Editing a nanobody against the DNA mismatch repair protein MutT

How do you grip a surface that mixes charged side chains, exposed backbone and a few greasy residues? Polar groups give up water when they are buried and need partners in return, while nonpolar ones need a close fit. That is the problem posed by this strand-and-loop site on the DNA mismatch repair protein MutT from Chloroflexota. The structures and binding verdicts below are all computational predictions, with no experiment behind them.

Target sequence: MEKLNYCSNCSGPIKFLKKHYYCNNCKTIIYLDPKVAVAAIIFQNQSILLVKRAINPSMGSWSFPSGFVDRGEKLEDALKREVMEETNLKIEVSNLIGVYSYNDNPIILCAYEAKVLSGNIKMNHEIDEVKEFLLTELPELAFDHDIQIINDWKKQS

Starting nanobody (VHH): QVQLVESGGGSVQAGGSLRLSCAASGSTGNILRMGWYRQAPGKQRELVAAINSDGETNYADFVKGRFTISRDNAKNTVYLQMNSLKPEDTAVYYCKASVRDRQSRFSNVIYWGQGTQVTVSS

Numbering runs sequentially along each chain, with no antibody scheme. Residues belong to the binder unless I label them as the target's. At the start, CDR1 and CDR2 meet the target loop from I121 to H125, and CDR3 runs along the target strand from D128 to E132. Each mutant is compared with the template, meaning the best design so far.

1. The predicted affinity conferred by R105T/N108T exceeds that of the starting template. In CDR3, T108 keeps the backbone pairing with target V130, adds another hydrogen bond to that backbone and packs against target M123. T105 gives up arginine's bond to the target G119 backbone, while S98 gains one to the target D128 backbone. Threonine's liking for strands may help, though the edits aren't tested separately. Both enter the template.

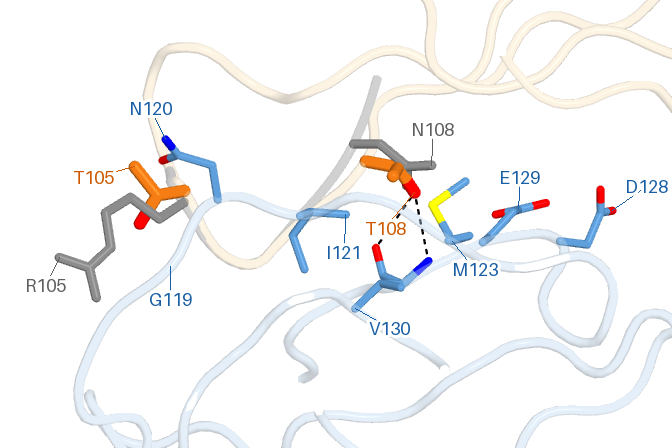
N108T/R105T near target G119, M123 and V130, with old side chains gray, new ones orange and target residues blue. The close-ups each come from a single predicted structure, whose polar contacts are dashed; the discussion ignores those that don't recur across predictions.

2. With S104R/F106L, the modelled association with the target seems to improve. R104 turns serine's hydrogen bond to target E132 into a salt bridge. L106 covers the same target residues as phenylalanine (L89, V116 and E132), so this largely nonpolar patch apparently needs no ring. S107 also settles against target K131. Both edits are kept.

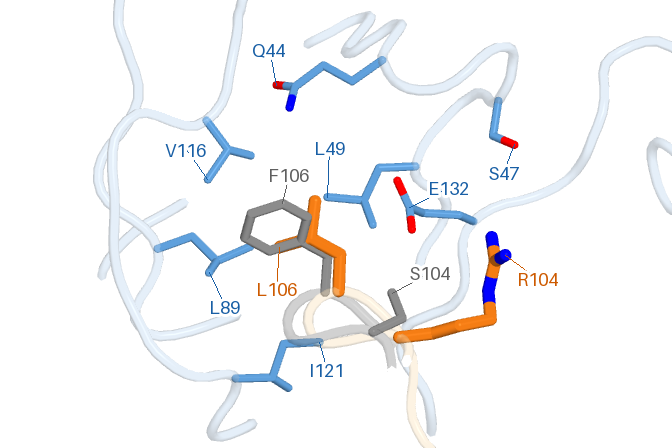
F106L/S104R beside target L89, V116 and E132.

3. Modelling T105E/S107N suggests essentially unchanged binding. Position 105 only grazes target I121 with either side chain. N107 retains the bond to the target E132 backbone and engages its side chain too, but stops packing on target K131. That looks like an even trade, and the template stays.

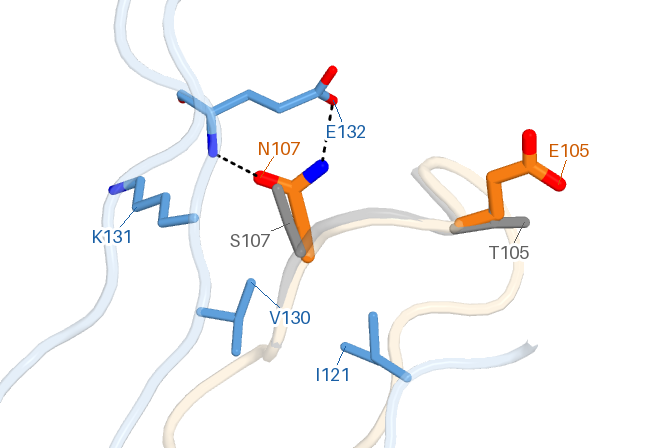
S107N/T105E with target I121, K131 and E132.

4. N52H/R100S/L106G is predicted to make the nanobody bind far worse, and no reliable complex emerges. In the template, N52 in CDR2 bonds to the backbone of target M123 and N124, R100 bonds to that of target I121, and L106 covers the nonpolar patch. Stripping position 106 of its side chain is a plausible cause, but three contact points change at once. The edits are dropped.

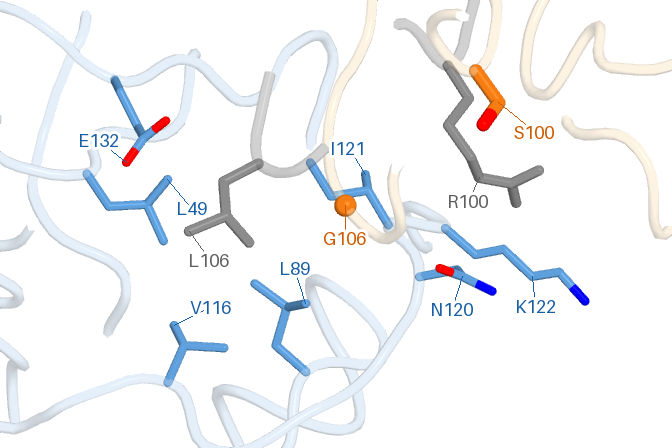
L106G/R100S laid onto the template's pose, near target L89, V116 and I121.

5. The affinity computed for S98V/R104N/I110P exceeds the template's. V98 exchanges a hydrogen bond to the target D128 backbone for packing against target M123 and E129, a sensible use of a small hydrophobe. N104 holds target E132 by a hydrogen bond in place of the salt bridge. P110 packs on target E129 as isoleucine does, and may stiffen CDR3. Elsewhere, D54 gains a salt bridge to target K122. All three edits carry forward.

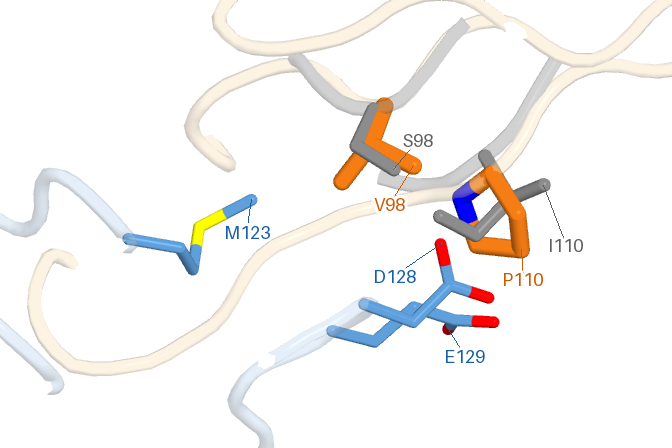
S98V/I110P against target M123, D128 and E129.

6. With L32F/V98T, the predicted association deteriorates sharply. F32 in CDR1 still packs on target I121 and M123. T98 keeps target M123 but loses target E129, and N52 loses its bond to the target N124 backbone. A bulkier ring and a hydroxyl replacing a methyl could both disturb the fit around the methionine, although the contacts hardly explain so large a drop. Neither edit is kept.

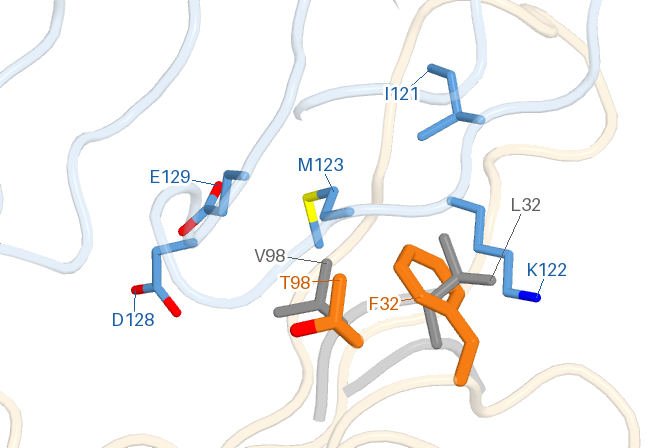
L32F/V98T around target I121, M123 and E129.

7. Calculations on L32V/T57S/P110E suggest about the same binding. The shorter V32 keeps target M123 but no longer reaches target I121, and position 57 remains marginal. E110 forms a salt bridge with target K131 while sitting near the like charge of target E129, so attraction and repulsion may cancel. The template is unchanged.

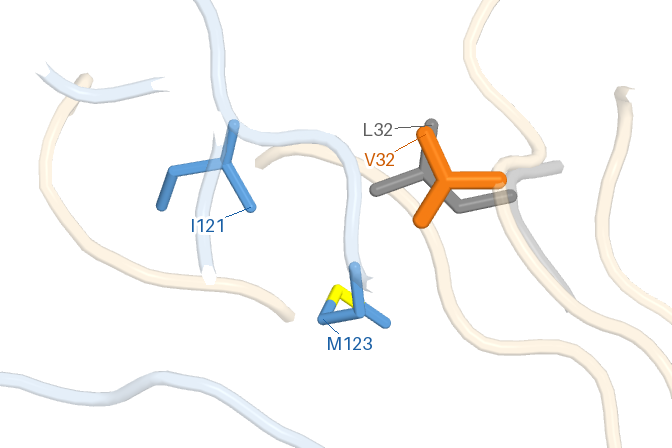
L32V next to target I121 and M123.

8. T105I/S107R makes the design bind worse, according to the prediction. Position 105 stays peripheral. R107 loses both serine's bond to the target E132 backbone and its packing on target K131. A long cation may be unwelcome beside that lysine, whereas the small, neutral asparagine of mutant 3 is tolerated. The pair is discarded.

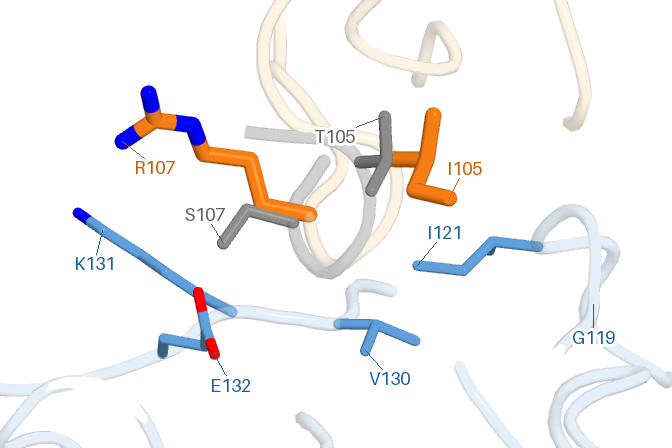
S107R/T105I with target G119, I121, K131 and E132.

9. The expected affinity with N52T/S53G roughly equals the template's. T52 swaps asparagine's bonds to the backbone of target M123 and N124 for packing on target N124, and G53 gives up only a faint contact with target K122. Those hydrogen bonds evidently can be replaced, so their loss alone is unlikely to explain mutant 4. The template stands.

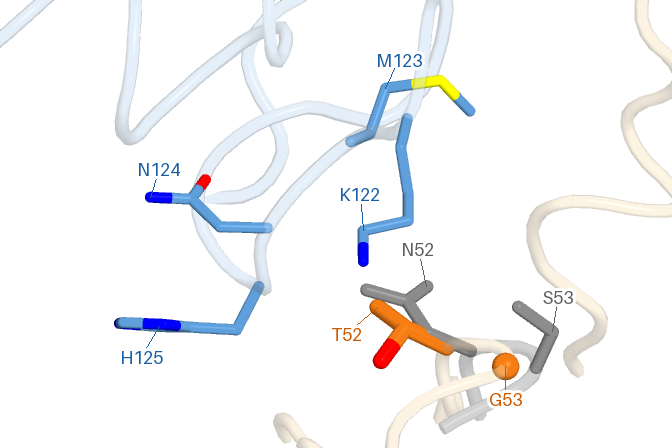
N52T/S53G along target K122, M123, N124 and H125.

10. With R33K/E56Y/K96E, the computed association seems to weaken. K33 preserves the salt bridge to target D128 but loses arginine's packing there and on target M123. Y56 abandons glutamate's hydrogen bonds to target H125. E96 forfeits salt bridges to target D128 and E129 and puts a negative charge near the latter. Any of these could hurt, with the charge reversal an obvious suspect. None is adopted.

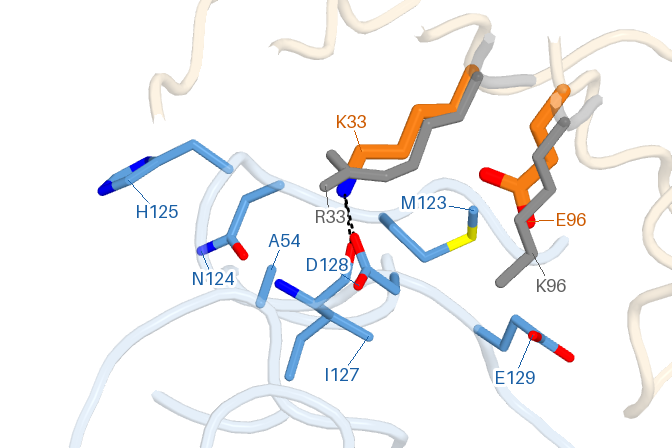
R33K/K96E facing target M123, I127, D128 and E129.

11. Modelling S53N/N58D/N104D suggests poorer binding. N53 makes no lasting contact. D58 loses the bond to the target A54 backbone, and D104 lets go of target E132. Aspartate lacks asparagine's side-chain hydrogen bond donor and should repel a glutamate, which would account for those losses. Framework L47 also comes away from target A54 and M59. The template remains.

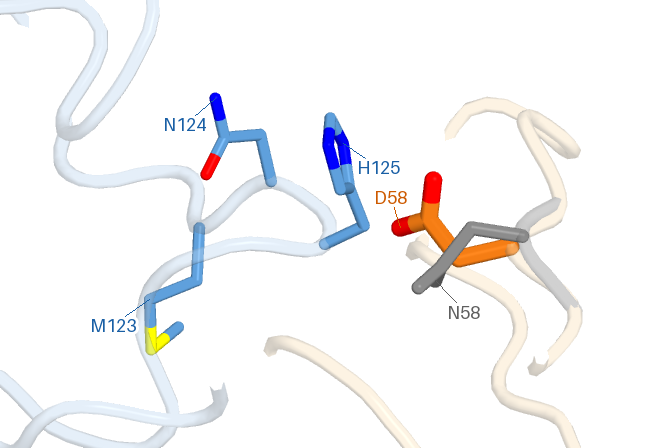
N58D near target M123, N124 and H125, with the old binder laid onto the new pose.

12. L32W/D54Q/T57I is predicted to make the nanobody bind worse. W32 trades target I121 for target K122 and bonds to the target M123 backbone, while R33 loses its packing on that methionine. Q54 gives up the salt bridge to target K122, and I57 makes no steady contact. As in mutant 6, an aromatic at 32 accompanies loss of the N52 bond to target N124, hinting at crowding. These edits are left behind.

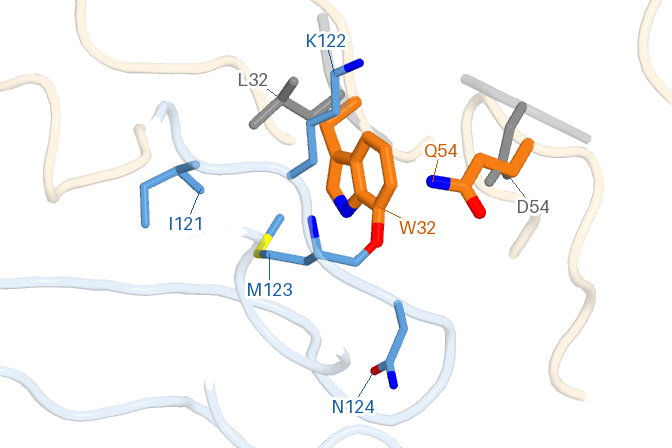
L32W/D54Q beside target I121, K122, M123 and N124.

13. The predicted affinity conferred by E56D/N104S matches the template's. D56 reproduces glutamate's hydrogen bonds and packing with target H125, and S104 bonds to target E132 as asparagine does. The right polar group seems to matter more here than its exact reach. The template is retained.

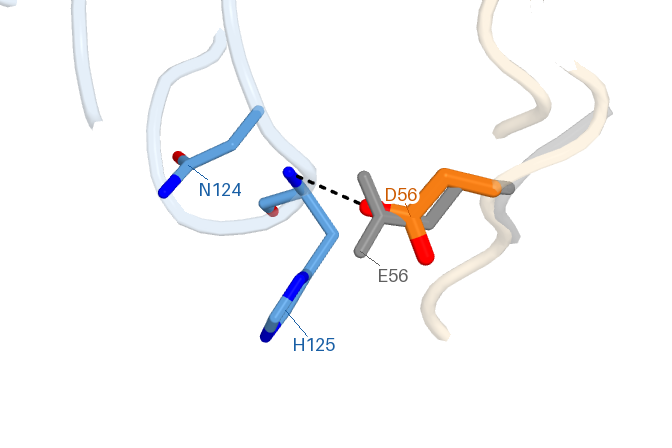
E56D with target N124 and H125.

14. With R33N/T108W/P110T, the modelled association deteriorates badly, leaving no trustworthy pose. Asparagine cannot supply the R33 salt bridge to target D128, and tryptophan may be too large where T108 pairs with target V130. Since position 110 accepts isoleucine, proline and glutamate, the other two edits are likelier causes. All are rejected.

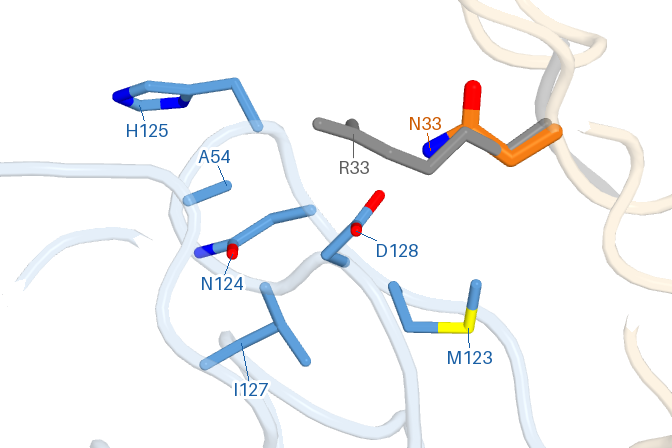
R33N laid onto the template's pose, near target M123 and D128.

15. Calculations on D54N/R100L suggest unchanged binding. N54 loses the salt bridge to target K122, and L100 replaces a hydrogen bond to the target I121 backbone with packing on that residue. Neither polar contact looks essential, which also makes D54Q a weaker suspect in mutant 12. The template stays.

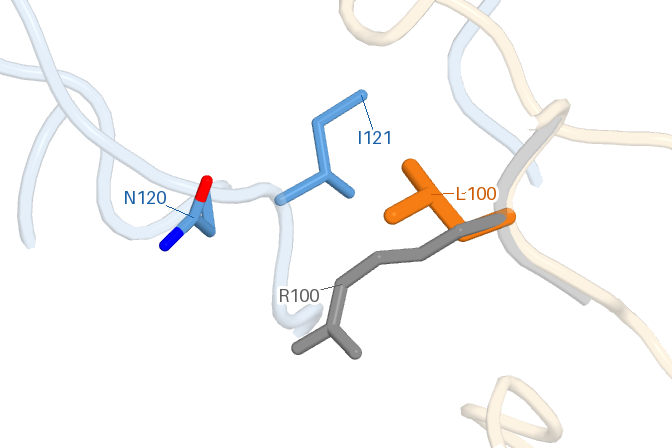
R100L beside target N120 and I121.

16. V98H/T105W/T108I makes predicted binding far worse, with no dependable docking arrangement. Histidine is larger and more polar than the valine lying against target M123 and E129. Isoleucine lacks the hydroxyl that T108 can offer the target V130 backbone. Position 105 makes little contact in the template, though tryptophan might still clash. Nothing is carried over.

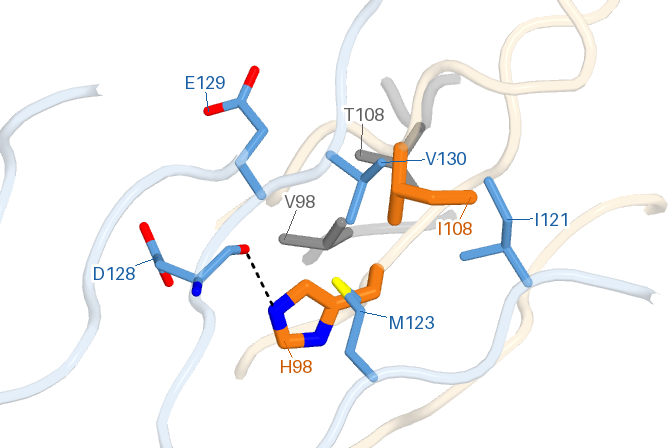
T108I/V98H among target M123, D128, E129 and V130.

17. The affinity expected from S53Q/V98K/S107R trails the template's by a wide margin, and the complex cannot be placed with confidence. K98 brings a long, charged chain to a spot filled by valine, and R107 repeats an edit from the weaker mutant 8. Position 53 is at the fringe, so I suspect the CDR3 edits. The template is unaffected.

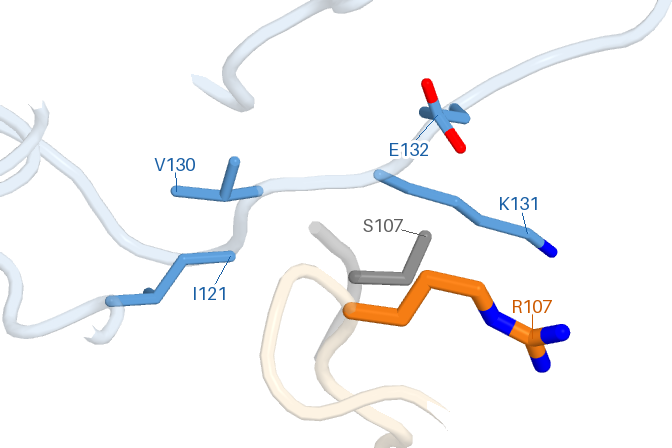
S107R laid onto the template's pose, near target V130, K131 and E132.

18. With R33H/R100L/L106Y, the predicted association seems to deteriorate. H33 hydrogen-bonds to target D128 but loses the salt bridge and the packing on target M123. Y106 keeps target L89, V116 and E132 while losing target Q44, and L100 only brushes target I121. Because R100L is tolerated in mutant 15, the other edits look more responsible. None is kept.

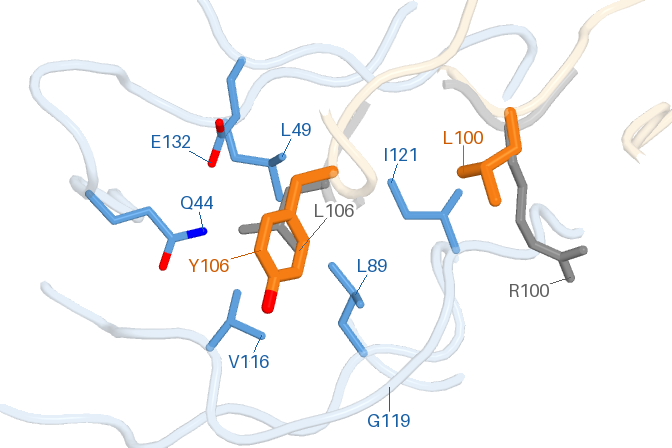
L106Y/R100L with target Q44, L89, V116, I121 and E132.

The best design is mutant 5, which is predicted to bind far better than the start and has a confidently modelled interface. Its net edits, all in CDR3, are S98V/S104N/R105T/F106L/N108T/I110P.

Final sequence: QVQLVESGGGSVQAGGSLRLSCAASGSTGNILRMGWYRQAPGKQRELVAAINSDGETNYADFVKGRFTISRDNAKNTVYLQMNSLKPEDTAVYYCKAVVRDRQNTLSTVPYWGQGTQVTVSS

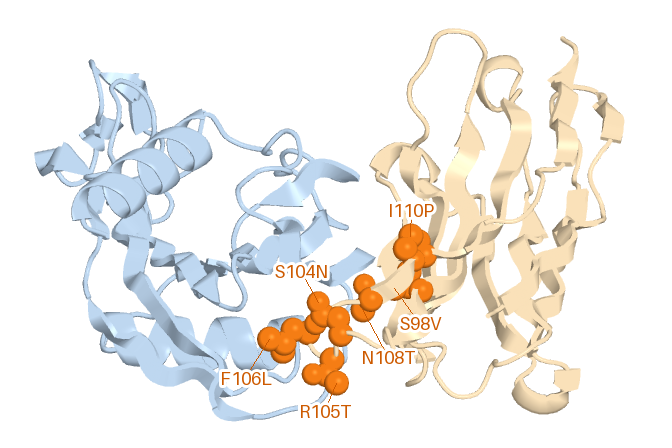
The whole final complex, with the target pale blue, the binder pale orange and side chains that differ from the start as orange spheres.

So what does this target want? Edits always come in groups, so single-position preferences are inferences. The predictions favor a CDR3 paired with the target strand, with threonine at 108 against target V130 and a small polar residue at 107 bonding to the target E132 backbone. They favor valine at 98 and a modest aliphatic side chain at 32 around target M123, plus leucine at 106 over target L89 and V116.

Among polar contacts, they favor R33 and K96 facing the acidic target pair D128 and E129, with Y37 also bonding to target D128. Position 56 suits either acid beside target H125, while 58 and 104 suit hydrogen bond donors for the target A54 backbone and target E132, respectively. Positions 52, 54, 100, 105 and 110 allow some variation.

The predictions argue against aromatics at 32, replacing R33, bulky or charged residues at 98, glycine at 106, arginine at 107 and large hydrophobes at 108. They also disfavor acids at 96 or 104, where these would face the target's own carboxylates.